# Substitution Notes for a Nanobody against a Bacterial P-II Family Nitrogen Regulator

The target is a P-II family nitrogen regulator from bacteria, a class of small proteins that help cells sense their nitrogen status; the sequence may be one domain of it. The binder is a nanobody, numbered sequentially along the chain shown.

Target sequence: MSKLKLVVIILNKEEFLDELLEGFLELDVRGATVIDSVGMGQLIANVPIFGGLRSLMSGARPYNKTILTVVDEEKIKPIIDVFEQICGCLDDPGSGLVFVLPVDYARGLQDKALS

Starting binder sequence: QVQLQESGGGLVQAGGSLRLSCAASERTDSIKGMGWFRQGPGKEREFAAAIRLKTGATYYADSVKGRFTISRDNDKNTVYLQMNSLKPDDTAVYYCAARLRVVDEDIGDESNWNYWGQGTQVTVSS

The site lies on target helices. One stretch runs from E15 to L27, and the other covers D81, V82, Q85 and I86. Acidic side chains (E15, D18, E19, E22, E26, D81) surround greasier ones (F16, L27, V82, I86). All structures and binding outcomes here are computed, not measured in a laboratory.

In the starting model, CDR1 residue K32 forms a salt bridge with target E22. In CDR2, R52 pairs with E19 and also reaches Q85 and I86, while K54 and T55 rest against F16. In CDR3, V102 and V103 sit among E19, G23, E26, L27, V82 and I86, each with a backbone hydrogen bond to E26. D104 makes a backbone hydrogen bond to Q85. This is the first working design.

## V103I

The substitution is in CDR3, where V103 contacts target G23, E26, L27 and V82 and its backbone bonds to E26. In the V103I variant, the predicted bond with the target is weaker than in the working design, which is kept. The model gives no reliable placement for I103, so its contacts cannot be read. Isoleucine is just as greasy but slightly larger, so a lack of spare room is one possible reason.

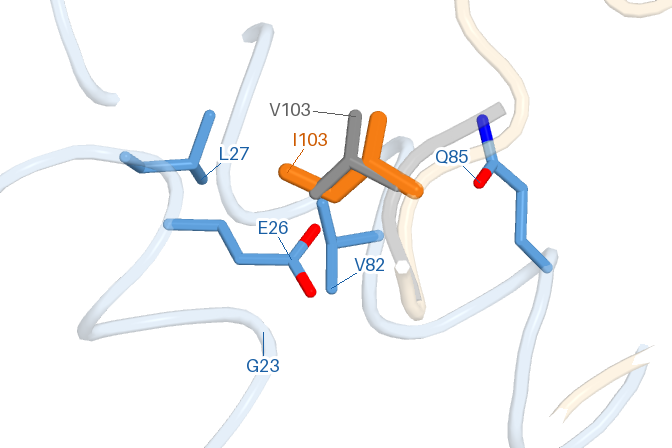
V103I in close-up, with the old side chain gray, the new one orange and target residues G23, E26, L27, V82 and Q85 blue. Here and below, any dashes link polar atoms that lie close in one sampled model; the text counts only contacts that most of the models share.

## S30D + I31V + R99K

S30 and I31 are in CDR1 and R99 is in CDR3; none has a steady contact with the target. Binder with S30D + I31V + R99K: a comparable predicted hit to the working design, which stays as it was. The new D30, V31 and K99 have no steady contact either. Positions this detached probably have little direct influence on the interface.

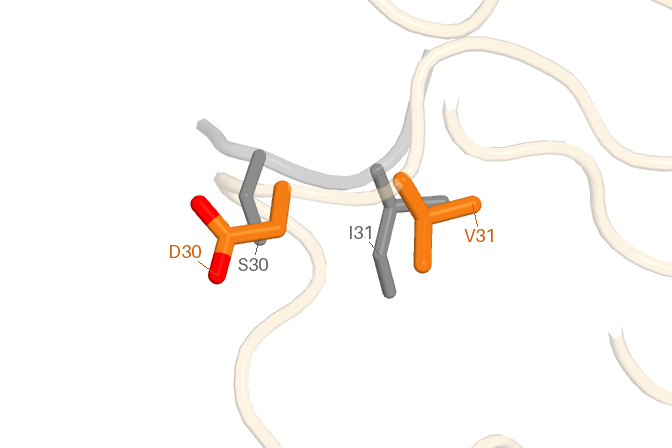
S30D and I31V in close-up, with no target residue close enough to be drawn.

## R52N

In CDR2, R52 forms a salt bridge with target E19, hydrogen-bonds to the backbone of Q85 and lies against Q85 and I86. By the model's reckoning, the R52N variant is a far weaker binder than the working design, so the substitution is not carried forward. N52 has no dependable modelled position. Asparagine is shorter and uncharged, so it cannot replace the salt bridge to E19, a likely cause since this substitution was made alone.

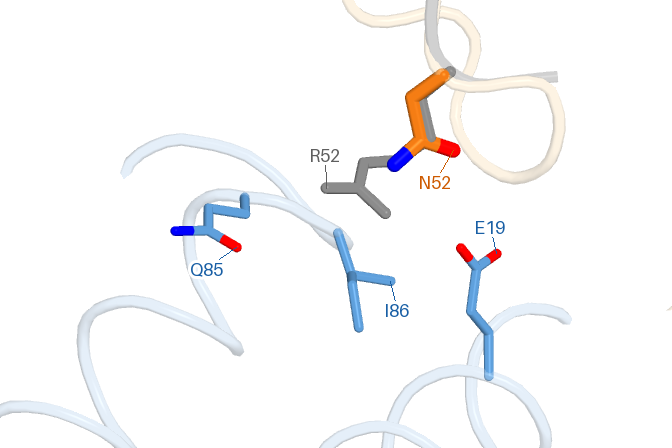
R52N in close-up, with the variant laid onto the earlier design's pose and target residues E19, Q85 and I86 drawn.

## L100M + R101Q + V102L

These three neighbors are in CDR3. L100 only grazes target E26, R101 lies against E26, and V102 contacts E19, G23, E26 and I86 while its backbone bonds to E26. Swapped into the working design, the L100M + R101Q + V102L change is predicted to impair binding severely, and the working design is retained. None of the new side chains is placed with confidence. V102L adds bulk at the most buried-looking of the three contacts, which may matter, but the trial cannot separate the substitutions.

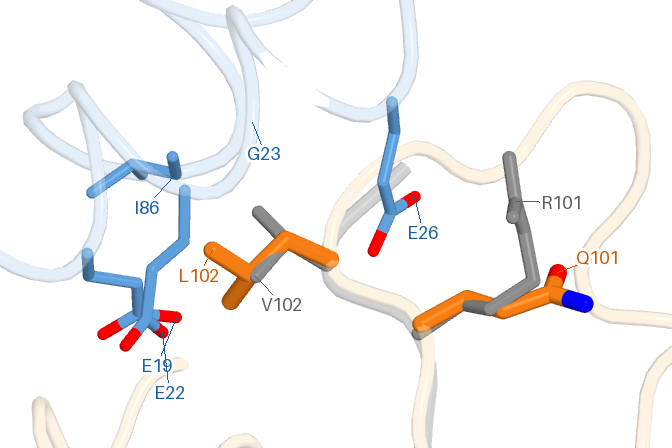
V102L and R101Q in close-up, with target residues E19, E22, G23, E26 and I86 drawn.

## R52W + V103N + D104E

This candidate changes R52, with its salt bridge to target E19; V103, which contacts G23, E26, L27 and V82; and D104, whose backbone bonds to Q85. For the binder carrying R52W + V103N + D104E, the predicted association with the target is strongly disfavored relative to the working design, which remains in place. The model does not settle on a trustworthy pose for the new residues. Tryptophan has no positive charge to offer E19, and asparagine is a polar replacement beside L27 and V82; either could contribute.

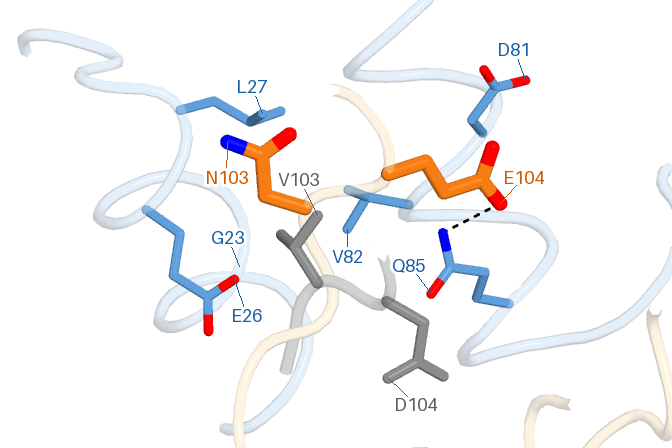
V103N and D104E in close-up, with target residues G23, E26, L27, D81, V82 and Q85 drawn.

## T55Y + A57E + Y59Q

All three positions are in CDR2. T55 contacts target F16 and I86, while A57 and Y59 make only marginal contact with Q85. With T55Y + A57E + Y59Q in place, the binder is predicted to underperform the working design, and the substitutions are dropped. Their new contacts cannot be resolved. A57E brings a negative charge toward an already acidic surface, a plausible but unisolated cause.

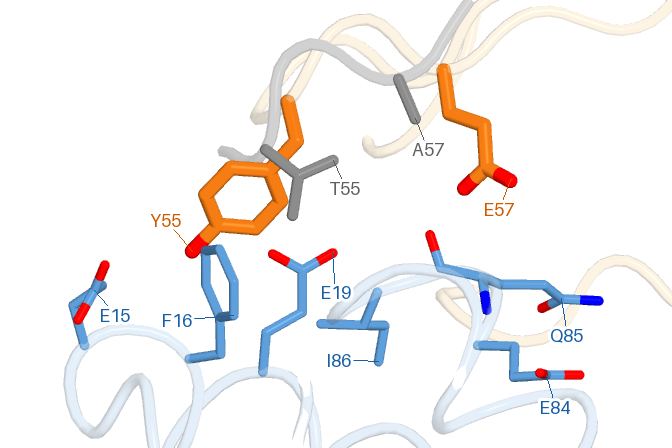
T55Y and A57E in close-up, with target residues E15, F16, E19, E84, Q85 and I86 drawn.

## L100N + R101Q + D104E

Here L100 barely meets target E26, R101 lies against E26, and D104 makes its backbone bond to Q85. In the L100N + R101Q + D104E variant, the predicted bond with the target is far weaker than in the working design, which is unchanged. No new contact can be assigned with confidence. R101Q removes a positive charge near E26, which may contribute, though the other two substitutions are equally open to blame.

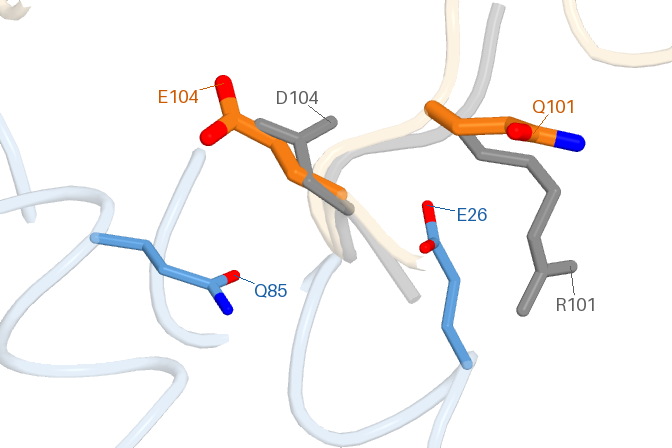
D104E and R101Q in close-up, with target residues E26 and Q85 drawn.

## K32Y + V102R + V103N

K32 forms the CDR1 salt bridge with target E22. V102 and V103 are the paired CDR3 valines, covering E19, G23, E26, L27, V82 and I86 between them. Binder with K32Y + V102R + V103N: a much weaker predicted hit than the working design, which stays. The new residues lack a reliable pose. Tyrosine cannot keep the salt bridge, and both valines give way to polar side chains, so several losses may combine.

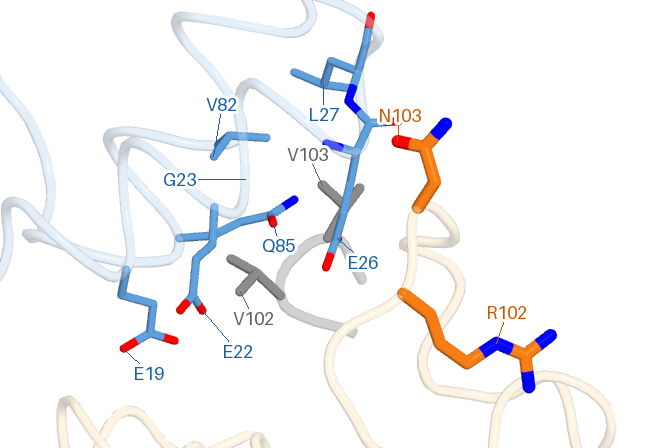
V102R and V103N in close-up, with the variant laid onto the earlier design's pose and target residues E19, E22, G23, E26, L27, V82 and Q85 drawn.

## Y59R

Y59, in CDR2, has only a slight contact with target Q85. By the model's reckoning, the Y59R variant is a stronger binder than the working design, and it becomes the new working design. R59 itself shows no steady contact. Instead, nearby K54 gains a salt bridge with D18. Added positive charge generally suits an acidic surface, but the contacts do not show how R59 would bring about the change at K54.

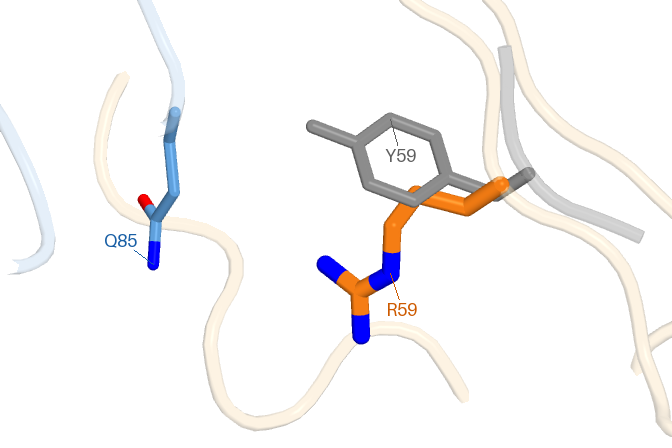
Y59R in close-up, with target residue Q85 drawn.

## T55H + A57Q + E105N

In CDR2, T55 lies against target F16 and A57 just reaches Q85. In CDR3, E105 sits near D81, a residue of like charge. Swapped into the working design, the T55H + A57Q + E105N change is predicted to boost binding strongly, and all three substitutions are carried forward.

H55 hydrogen-bonds to D18 and to the backbone of E15, and contacts F16 and E19. Q57 rests against F16 and bonds to E19 and to the backbone of I86. N105 bonds to Q85, and the like-charge proximity to D81 is gone. Together, new polar contacts and less repulsion probably explain the gain, but their shares are unknown.

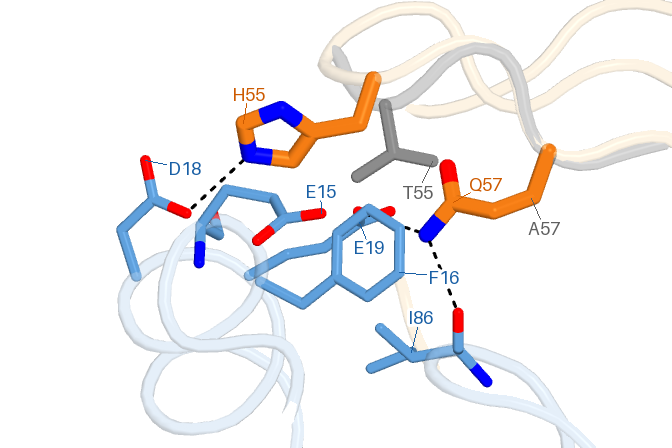
T55H and A57Q in close-up, with the old binder laid onto the new pose and target residues E15, F16, D18, E19 and I86 drawn.

## K54N + H55Y + Q57E

This candidate alters K54, which pairs with target D18, along with H55 and Q57 and the hydrogen bonds just described. For the binder carrying K54N + H55Y + Q57E, the predicted association with the target is strongly disfavored relative to the working design, which is kept.

N54 contacts F16 and bonds to E19, and Y55 spreads over F16, Q85, I86, C87 and G88, but E57 only brushes Q85. Elsewhere, R52 and D104 gain side-chain bonds to Q85, while D104 loses its backbone bond there and V102 loses its contact with E26. The broad contact of Y55 does not offset the rest; losing the K54 charge beside D18 is one likely factor.

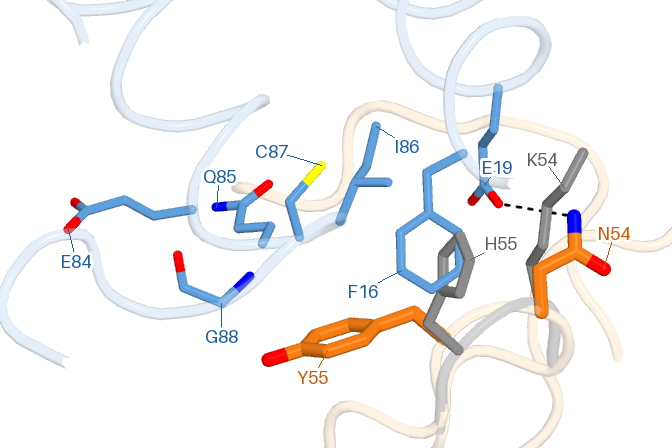
H55Y and K54N in close-up, with the old binder laid onto the new pose and target residues F16, E19, E84, Q85, I86, C87 and G88 drawn.

## R59Y + R101T + D104N

R59 has a marginal contact with target Q85, R101 now forms a salt bridge with E26, and D104 touches Q85 and bonds to it through its backbone. With R59Y + R101T + D104N in place, the binder is predicted to match the working design, which is not replaced.

Y59 contacts Q85 and bonds to its backbone. T101 still touches E26 but without the salt bridge, and N104 keeps the contacts of D104. The gain at Y59 may balance the loss at T101.

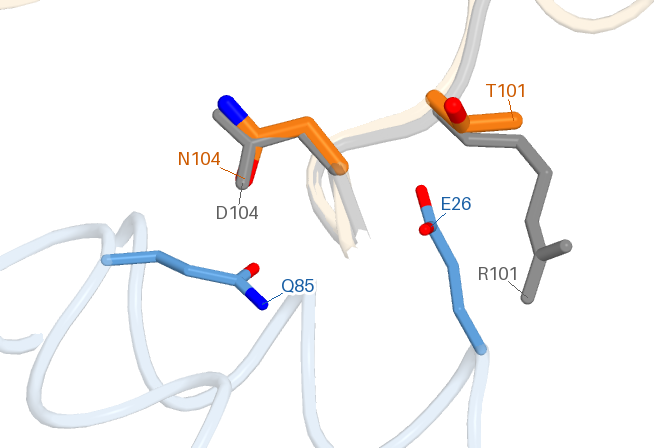
D104N and R101T in close-up, with target residues E26 and Q85 drawn.

## Q57Y + R101Y + V103P

Q57 bonds to target E19 and the backbone of I86, R101 pairs with E26, and V103 contacts G23, E26, L27 and V82 with a backbone bond to E26. In the Q57Y + R101Y + V103P variant, the predicted bond with the target is far weaker than in the working design, which holds. The new side chains have no dependable placement. Proline's rigid ring may disturb the backbone at V103, although the trial does not isolate it.

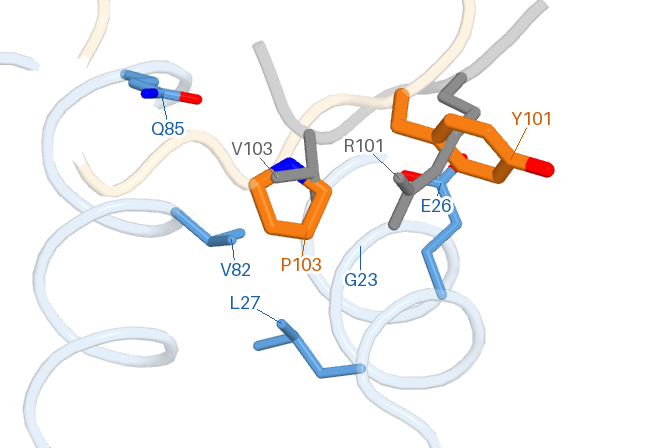
V103P and R101Y in close-up, with target residues G23, E26, L27, V82 and Q85 drawn.

## H55D + D104N + N105G

H55 bonds to target D18 and the backbone of E15, D104 makes its backbone bond to Q85, and N105 bonds to Q85. Binder with H55D + D104N + N105G: a far weaker predicted hit than the working design, so nothing is carried forward. The new contacts are unresolved. D55 would put a negative charge near E15, D18 and E19, and glycine has no side chain to replace that of N105; both are plausible contributors.

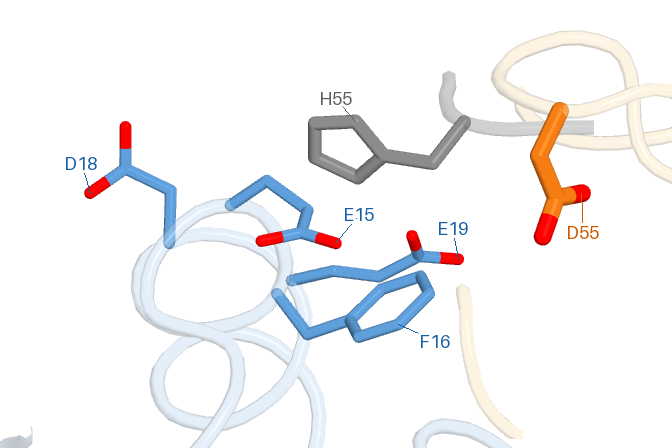
H55D in close-up, with target residues E15, F16, D18 and E19 drawn.

## V102P

V102 contacts target E19, E22, G23, E26 and I86, and its backbone bonds to E26. By the model's reckoning, the V102P variant is a far weaker binder than the working design, which stands. P102 still touches E22, G23 and E26 but loses E19, I86 and the backbone bond. Proline's constrained backbone is a likely reason, and here the substitution stands alone.

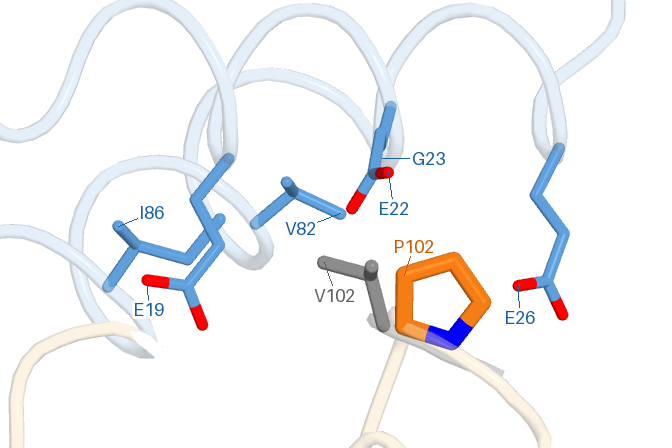
V102P in close-up, with target residues E19, E22, G23, E26, V82 and I86 drawn.

## The final design

The best design overall carries T55H, A57Q, Y59R and E105N. It is predicted to bind far better than the starting binder, with moderate confidence in its modelled interface.

Final binder sequence: QVQLQESGGGLVQAGGSLRLSCAASERTDSIKGMGWFRQGPGKEREFAAAIRLKHGQTRYADSVKGRFTISRDNDKNTVYLQMNSLKPDDTAVYYCAARLRVVDNDIGDESNWNYWGQGTQVTVSS

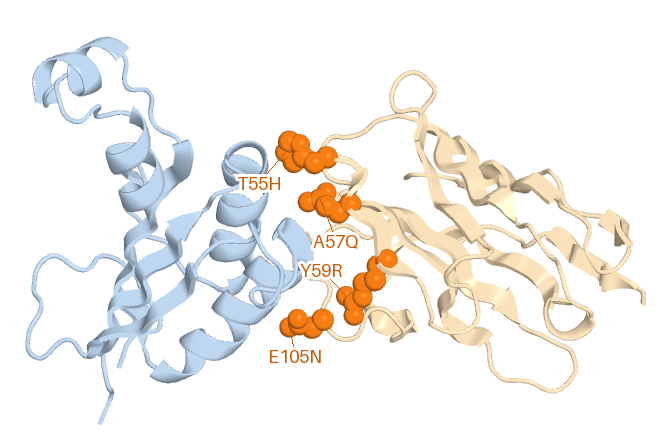
The whole final complex, with the target pale blue, the binder pale orange and the side chains that differ from the start shown as orange spheres.

## What this target wants from a binder

The predictions favor positive charge in CDR2 facing the acidic helix. R52 has the clearest support, since R52N alone is costly. K54 pairs with D18 and K32 with E22, but each was replaced only alongside other residues, so their individual worth is less certain.

At 55 and 57, the predictions favor neutral polar side chains that can hydrogen-bond, as histidine and glutamine do here. Aspartate at 55, glutamate at 57 and tyrosine at either appear only in candidates that fare worse, always in combination. Arginine at 59 helps on its own in the starting context, though tyrosine is tolerated later alongside two other changes.

In CDR3, valine is favored at 102 and 103. V102P and V103I each lower the prediction alone, and the polar replacements tried there fare badly in combination. Position 101 is less clear: arginine pairs with E26, yet threonine appears in a candidate that holds level. At 104, a backbone bond to Q85 recurs, and asparagine can preserve it. Asparagine at 105 is a reasonable choice, avoiding a negative charge near D81.

The main things to avoid are added negative charge near the acidic helix, loss of R52, and changes to the shape or backbone of the CDR3 valine pair.